# Residue replacements in a nanobody designed against toxin RelE2

The target was toxin RelE2, with the sequence: MRLVVWTDQALSDLEDISLYIADFNPAAAARFFIRLKAAADSLAHFADRGRPALHGTRELTLVKPYLIRYAIMSDKVEVVTIRHSARRPER

The starting nanobody, numbered sequentially along its chain, was: QVQLVESGGGLVQPGGSLRLSCAASGFTFSSKAMNWVRQPPGKGLEWVSDIFRSGKITTYADSVEGRFTIIRDNDKKMVYLQMTSLKTEDTAVYYCARGNLISDPKLVGLYLDYEGQGTQVTVSS

Co-folded model of the target and the binder:
């Protein structure tokens, strides 16, 4: 079991997406926030279940259409970004 | 130098209200999520609430949800905690803190940067 830590970028992504959804559906935004946070927090266990991604990171897609990109470290899992699956990751 | 200065605590009867303030300086306040944490007598730190950088998204510990409201003013670099329907179990020293989203409340001291002396809230009849 590892500690789950969110980067400033990941927190910004979570907020930006939640506010975008809230502009047209506040209830959906609340459900998105809860589900995405729970999905990321679940990485405390079985963190290797996400797909391999660039630079040794992994991606988890429990909350369509959003991907959680994260890095597994010896003492923690670091949530790096959240992105829409139709967007390409930056190099 | 990063500074977080809490104020507004006091003695209040059960069912009463208080508003805590936190003045922040020494960092880009509008770019950081902010938190309130508390330390009840003889116990460890307990997370209370957080507020994202825009001020529009807030979360609360189960024990305070519906009674406490966290607010921020990015222009004045202030965080507030409006407390209502206070209970004796709310007695604690309250700190504001910078930091990330909490995944395990037992680890709040490792996640959050709290710098100030805190402000005492005592709820007693």
């Amino acid at each position: 079991m590892r500690l789950v830590v969110w980067t400033d970028q990941a927190l910004s992504d979570l907020e930006d997406i939640s506010l975008y959804i809230a502009d047209f559906n506040p209830a959906a935004a609340a459900r998105f926030f809860i589900r995405l946070k729970a999905a990321a927090d679940s990485l405390a266990h079985f963190a290797d279940r996400g797909r391999p991604a660039l630079h040794g990171t992994r991606e988890l897609t429990l909350v369509k259409p959003y991907l959680i990109r994260y890095a597994i470290m010896s003492d923690k899992v670091e949530v790096v970004t959240i992105r829409h699956s139709a967007r390409r990751p930056e190099r | 130098q990063v500074q977080l200065v809490e104020s507004g605590g006091g003695l209040v009867q059960p069912g009463g209200s208080l508003r805590l303030s936190c003045a922040a300086s020494g960092f880009t306040f509008s770019s950081k999520a902010m938190n309130w944490v508390r330390q009840p007598p003889g116990k460890g730190l307990e997370w209370v609430s957080d507020i994202f950088r825009s001020g529009k998204i807030t979360t609360y510990a189960d024990s305070v949800e519906g009674r406490f409201t966290i607010i921020r003013d990015n222009d004045k670099k202030m965080v507030y905690l409006q407390m209502t329907s206070l209970k004796t179990e709310d007695t604690a020293v309250y700190y504001c803190a910078r930091g990330n989203l909490i995944s395990d409340p037992k680890l709040v001291g490792l996640y959050l940067d709290y710098e100030g002396q805190g402000t005492q809230v005592t709820v007693s009849s």

Every structure and effect described here was a computational prediction, with nothing measured in the laboratory.

## F52→S

Replacing F52 in the binder's CDR2 with serine gave a large predicted loss. In the parent sequence, the phenyl ring lay against L11, L14, E15 and F33, a mostly nonpolar patch on the target's helices. The variant could not be placed reliably on the target, probably because a small polar side chain could not cover that surface. F52 was retained.

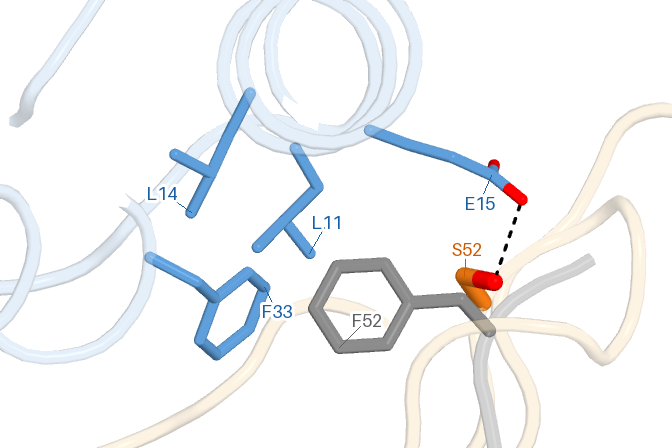
Binder replacement F52→S, with the old side chain in gray, the new one in orange and target residues L11, L14, E15 and F33 in blue. Dashes in these pictures mark polar contacts in a single prediction; the discussion ignores those that don't recur across predictions.

## K32→Y

The CDR1 variant K32→Y underperformed the parent sequence in silico. Binder K32 had formed a salt bridge with target D8, which a neutral tyrosine could not reproduce. Loss of that charge pair was a plausible cause, although the modelled complex was too uncertain to show what the ring did instead. The replacement was discarded.

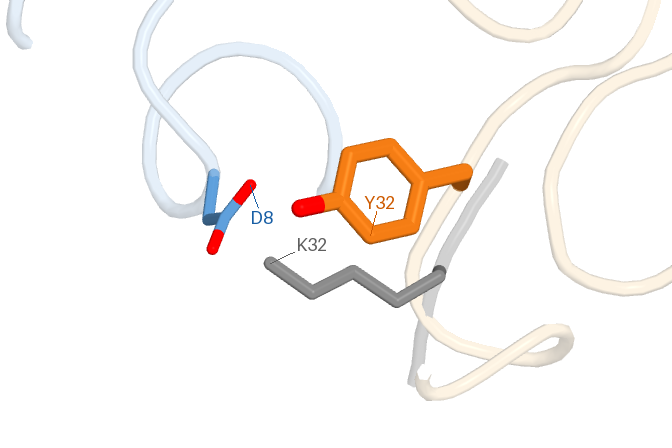
Binder replacement K32→Y beside target D8.

## N100→Q

N100→Q, in CDR3, left predicted binding essentially unchanged. Binder N100 had hydrogen-bonded to the backbone of target W6, whereas the longer glutamine rested against V5 and W6 on the same strand. Nearby, binder L101 gained a backbone-to-backbone hydrogen bond with target W6, and binder I102 met target V5. These additions may have offset the lost bond. The parent sequence kept N100.

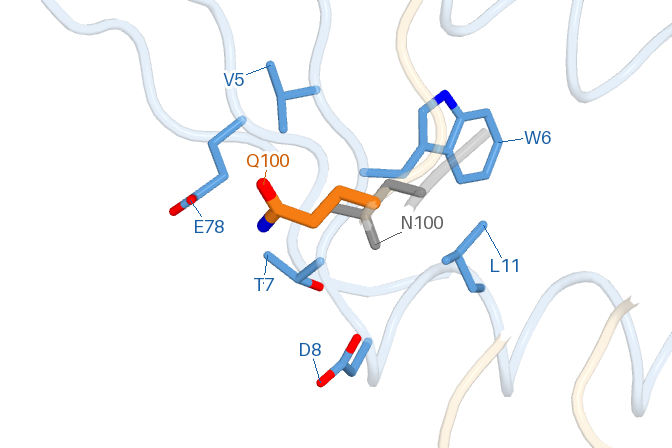
Binder replacement N100→Q with target V5, W6, T7, D8, L11 and E78.

## I102→D/Y111→F

The CDR3 pair I102→D/Y111→F was expected to reduce affinity sharply. Binder I102 had made a backbone hydrogen bond to target K37, and binder Y111 had covered target L3 and V5. No dependable binding arrangement emerged for the variant. An added negative charge near target D41 may have been unfavorable, as may removal of the tyrosine hydroxyl, but the two effects could not be separated. Neither replacement was kept.

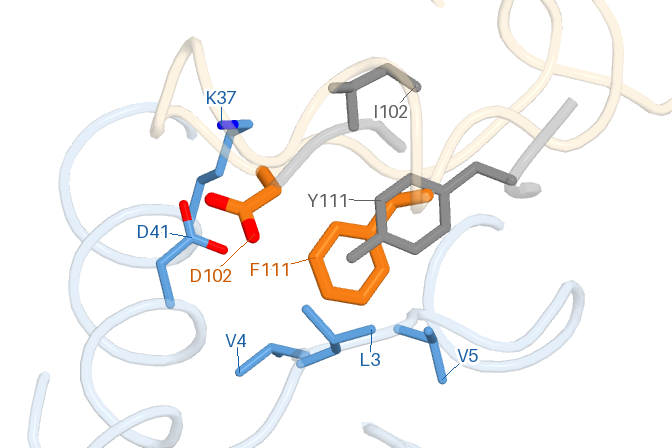
Binder replacements I102→D/Y111→F with target L3, V4, V5, K37 and D41.

## L101→E

L101→E, also in CDR3, was predicted to impair binding. The leucine had nestled against target W6, L11 and K37, where the strand met the helices. With glutamate, the binder's position became uncertain. The cost of burying a carboxylate among nonpolar groups probably outweighed any attraction to target K37, and L101 stayed.

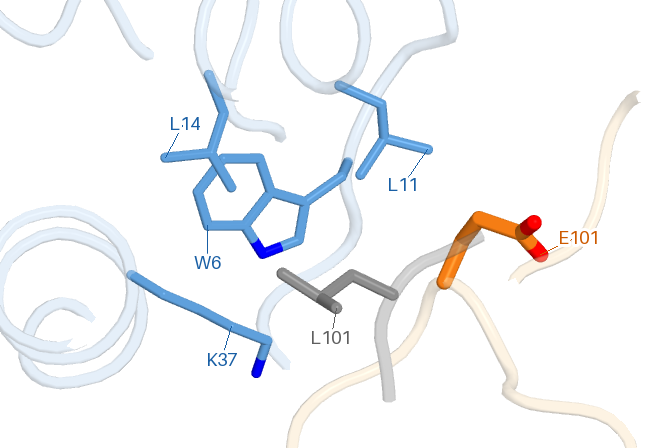
Binder replacement L101→E among target W6, L11, L14 and K37.

## S54→D

A predicted loss followed the CDR2 replacement S54→D. Binder S54 had hydrogen-bonded to target E15 through both its backbone and its hydroxyl. The variant's own contacts could not be assigned with confidence, but aspartate lacked the hydroxyl donor and would have brought a like charge close to E15, a likely source of repulsion. The serine was retained.

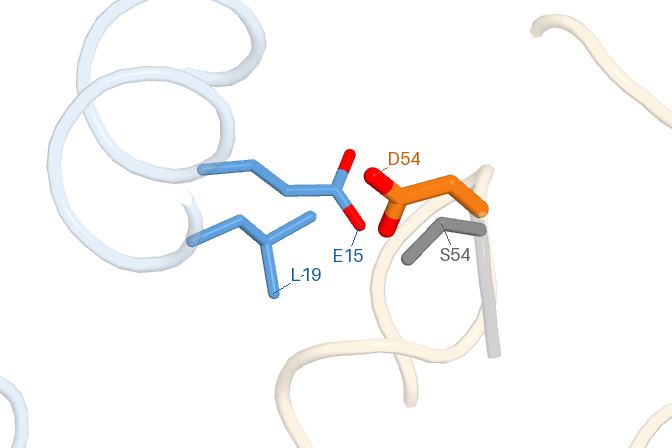
Binder replacement S54→D, laid onto the pose of the parent sequence, with target E15 and L19.

## R53→K/I102→L

The variant combining R53→K in CDR2 with I102→L in CDR3 outperformed the parent sequence in silico. Binder R53 had formed a hydrogen bond to target S12 and salt bridges with E15 and D16. Lysine kept the bond and lay against S12, but lost the salt bridges. Binder L102 only grazed target V4, V5 and K37, without the backbone bond that I102 had made to K37.

These contacts did not explain the gain, and this variant could not assign it to either replacement. Both entered the parent sequence.

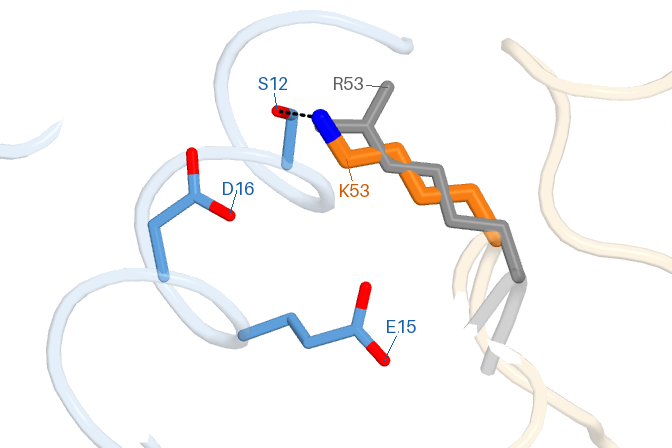
Binder replacement R53→K with target S12, E15 and D16.

## T58→A

T58→A, at the end of CDR2, made no appreciable difference to predicted binding. Neither threonine nor alanine held a persistent contact with the target, which suggested that this side chain contributed little even though its binder neighbors I57 and T59 both touched target F33. The replacement was not carried forward.

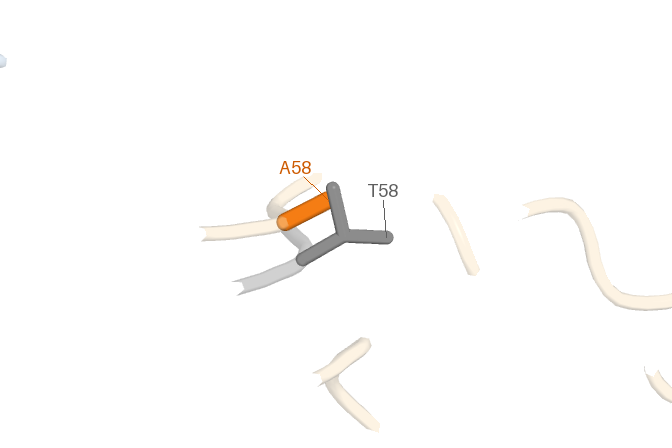
Binder replacement T58→A, with no target residue near enough to be drawn.

## K32→Q

Glutamine in place of K32 in CDR1 was expected to reduce affinity. The lysine had lain against target D8 and formed a salt bridge with it, while glutamine offered only a hydrogen bond. Binder N100 also lost its contact with target V5. Together with the tyrosine result, this suggested that the positive charge mattered and that a neutral polar group was an incomplete substitute. K32 remained.

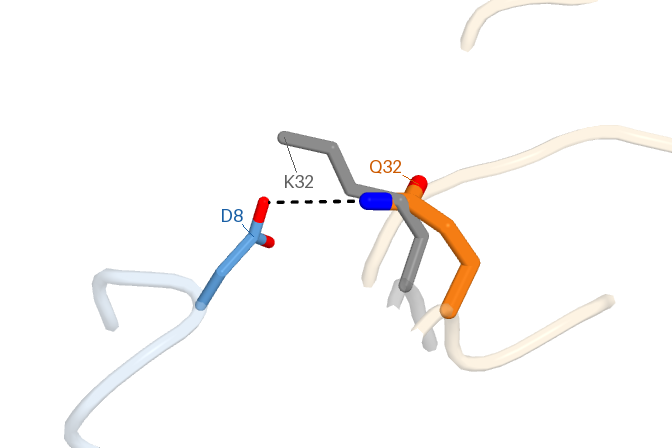
Binder replacement K32→Q beside target D8.

## S54→N/K56→W

The CDR2 variant S54→N/K56→W underperformed by a wide margin in silico. In the parent sequence, binder S54 had hydrogen-bonded to target E15, and binder K56 had leaned on target L19. The variant had no well-defined placement. Asparagine may have disturbed the close fit to E15, or tryptophan may have been too bulky beside the helix, but neither was tested alone. Both were dropped.

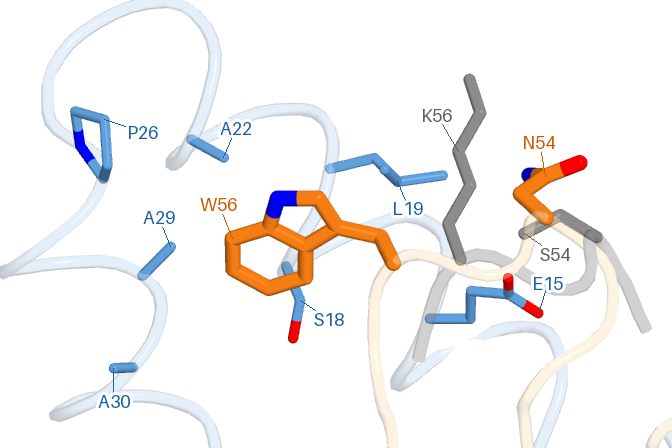
Binder replacements S54→N/K56→W with target E15, S18, L19, A22, P26, A29 and A30.

## F52→H

F52→H in CDR2 was predicted to impair binding severely. As with serine, no reliable complex was obtained once the phenyl ring was removed from target L11, L14, E15 and F33. Histidine preserved a ring, but a smaller and more polar one, so the patch appeared to need hydrophobic bulk more than aromatic character alone. F52 was again kept.

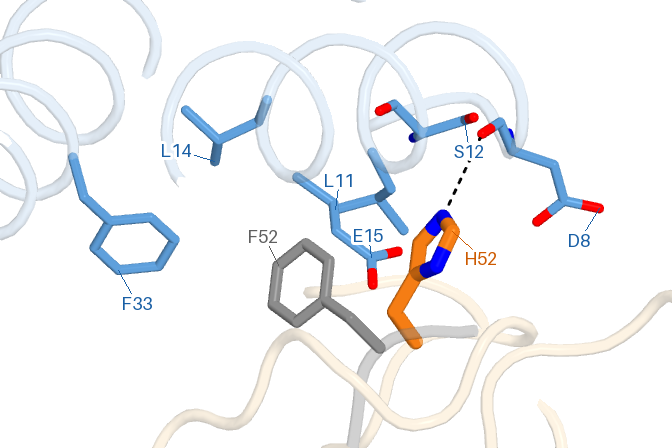
Binder replacement F52→H with target D8, L11, S12, L14, E15 and F33.

## I57→L

The CDR2 replacement I57→L produced a predicted gain. Isoleucine had contacted target E15, L19 and F33, and leucine kept E15 and F33 while giving up L19. The contacts alone did not account for the improvement, although moving the branch point away from the backbone may have eased the fit against the helices. L57 joined the parent sequence.

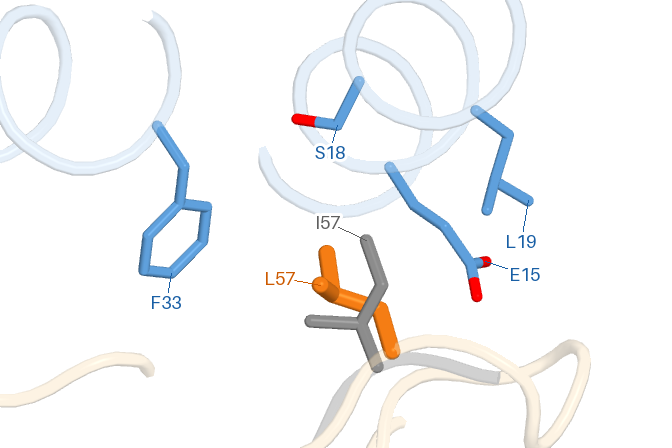
Binder replacement I57→L with target E15, S18, L19 and F33.

## A33→L

A33→L, in CDR1, was expected to enhance affinity substantially. Alanine had scarcely reached target L11, whereas leucine packed against it. Binder F52 and L101 already touched the same target residue, so the larger side chain probably filled a gap and extended the hydrophobic cluster around it. L33 was carried forward.

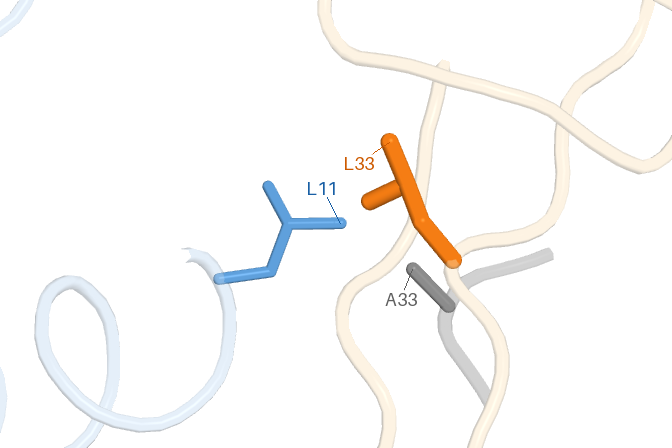
Binder replacement A33→L beside target L11.

## L110→R

The CDR3 variant L110→R performed on a par with the parent sequence in silico. Both side chains rested on target L3. The aliphatic stem of arginine may have stood in for leucine while its charged tip stayed in solvent, as can happen at the rim of an interface. L110 was left in place.

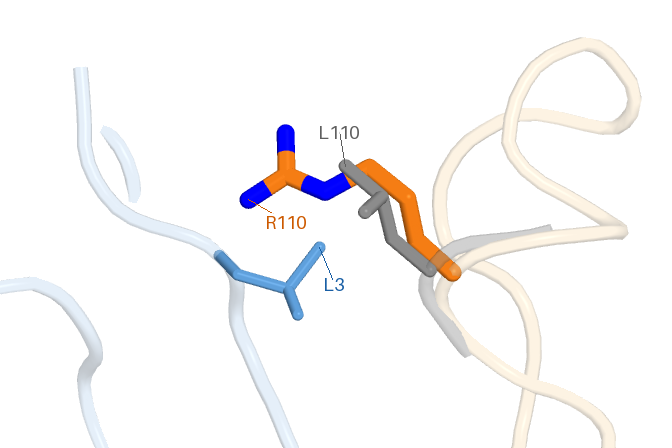
Binder replacement L110→R beside target L3.

## S54→Y/Y111→W

Combining S54→Y in CDR2 with Y111→W in CDR3 caused a large predicted loss. Binder Y54 kept the backbone hydrogen bond to target E15, but packing took the place of the side-chain bond, and binder K53 gained a backbone bond to the same glutamate. Binder W111 still touched target L3, yet lacked both the tyrosine's contact with target V4 and its hydrogen bond to the V4 backbone.

Each replacement thus removed a hydrogen bond made by a hydroxyl, and either or both could have been responsible. Neither was adopted.

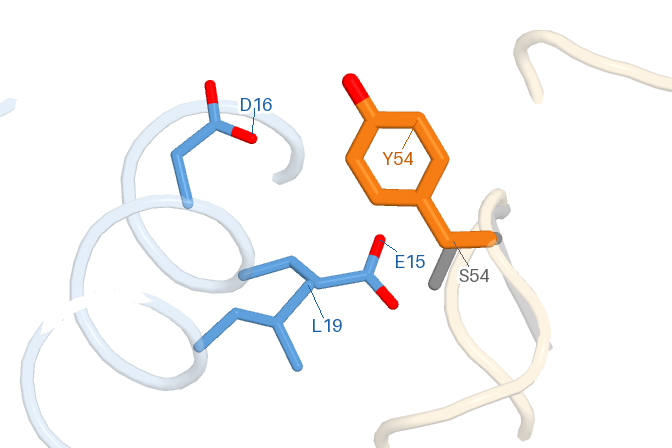
Binder replacement S54→Y with target E15, D16 and L19.

## S54→N/S103→Y

S54→N in CDR2 together with S103→Y in CDR3 was predicted to impair binding markedly. Binder N54 lay against target L19, and the serine's hydrogen bonds to target E15 were gone. Where binder S103 had touched target D41, tyrosine reached V4, D41 and A44 and formed a backbone-to-backbone bond with V4.

The binder also shifted on the target. Its L33 and F52 both left target L11, with L33 moving onto E15 and F33 and F52 picking up S18, while binder K32 no longer packed against target D8. The new contacts apparently did not compensate for disruption of the cluster around L11, though the shift could not be traced to one replacement. The parent sequence was unchanged.

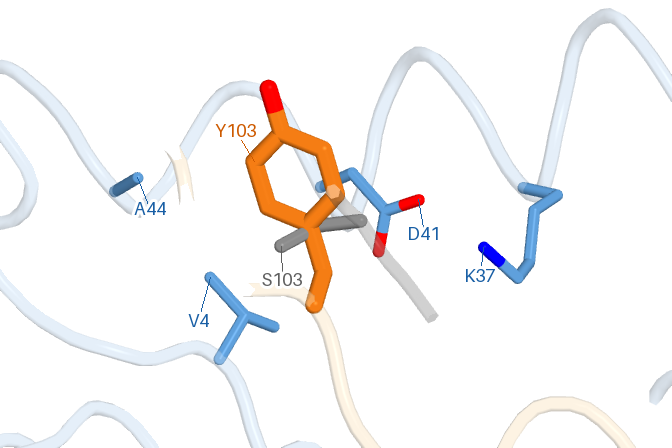
Binder replacement S103→Y with target V4, K37, D41 and A44.

## K53→R

Restoring arginine in CDR2 through K53→R had a neutral predicted effect. Both residues hydrogen-bonded to target S12, and arginine also lay against it, without recovering its earlier salt bridges. This hinted that I102→L had driven the gain from R53→K/I102→L, although the parent sequence had changed in the meantime. K53 was retained.

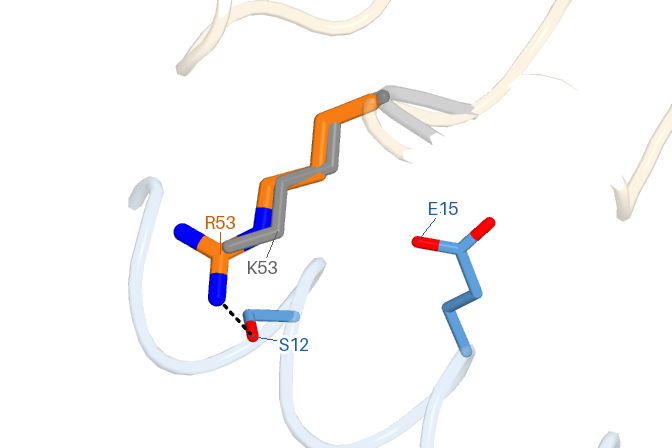
Binder replacement K53→R with target S12 and E15.

## A33→L/R53→K/I57→L/I102→L

The best design carried A33→L/R53→K/I57→L/I102→L. It far outperformed the starting nanobody in silico, and its interface was modelled with confidence.

Its sequence was: QVQLVESGGGLVQPGGSLRLSCAASGFTFSSKLMNWVRQPPGKGLEWVSDIFKSGKLTTYADSVEGRFTIIRDNDKKMVYLQMTSLKTEDTAVYYCARGNLLSDPKLVGLYLDYEGQGTQVTVSS

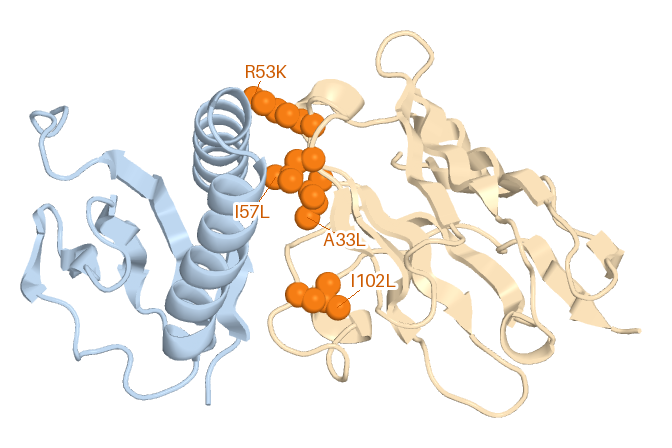
The whole final complex, with the target in pale blue, the binder in pale orange and the side chains that differ from the start as orange spheres.

## What the predictions favored

The predictions favored a hydrophobic center over target W6, L11, L14 and F33. The binder supplied it with phenylalanine at 52 and leucines at 33, 57 and 101, supported by T59. Enlarging residue 33 to reach target L11 gave the largest predicted gain, whereas polar residues at 52 and an acid at 101 were disfavored.

Around that center, the preferred binder had a positive charge at 32 for target D8, a serine at 54 donating hydrogen bonds to target E15, and a tyrosine at 111 covering target L3 and bonding to the V4 backbone. Leucine appeared to suit position 102, whose backbone bonded to target K37 in the final complex. Evidence at 102 and 111 was less direct, because both were replaced only in pairs. Some freedom remained at binder positions 53 (lysine or arginine), 58 (threonine or alanine), 100 (asparagine or glutamine) and 110 (leucine or arginine).

The predictions argued against neutralizing binder K32, placing an acid opposite target E15, or making the hydrophobic center more polar. Bulkier residues at binder positions 54, 56, 103 and 111 and an acid at 102 also warranted caution, since each appeared in a pair with a large predicted loss. Extra contacts at the rim brought no predicted benefit when the binder's core moved off target L11.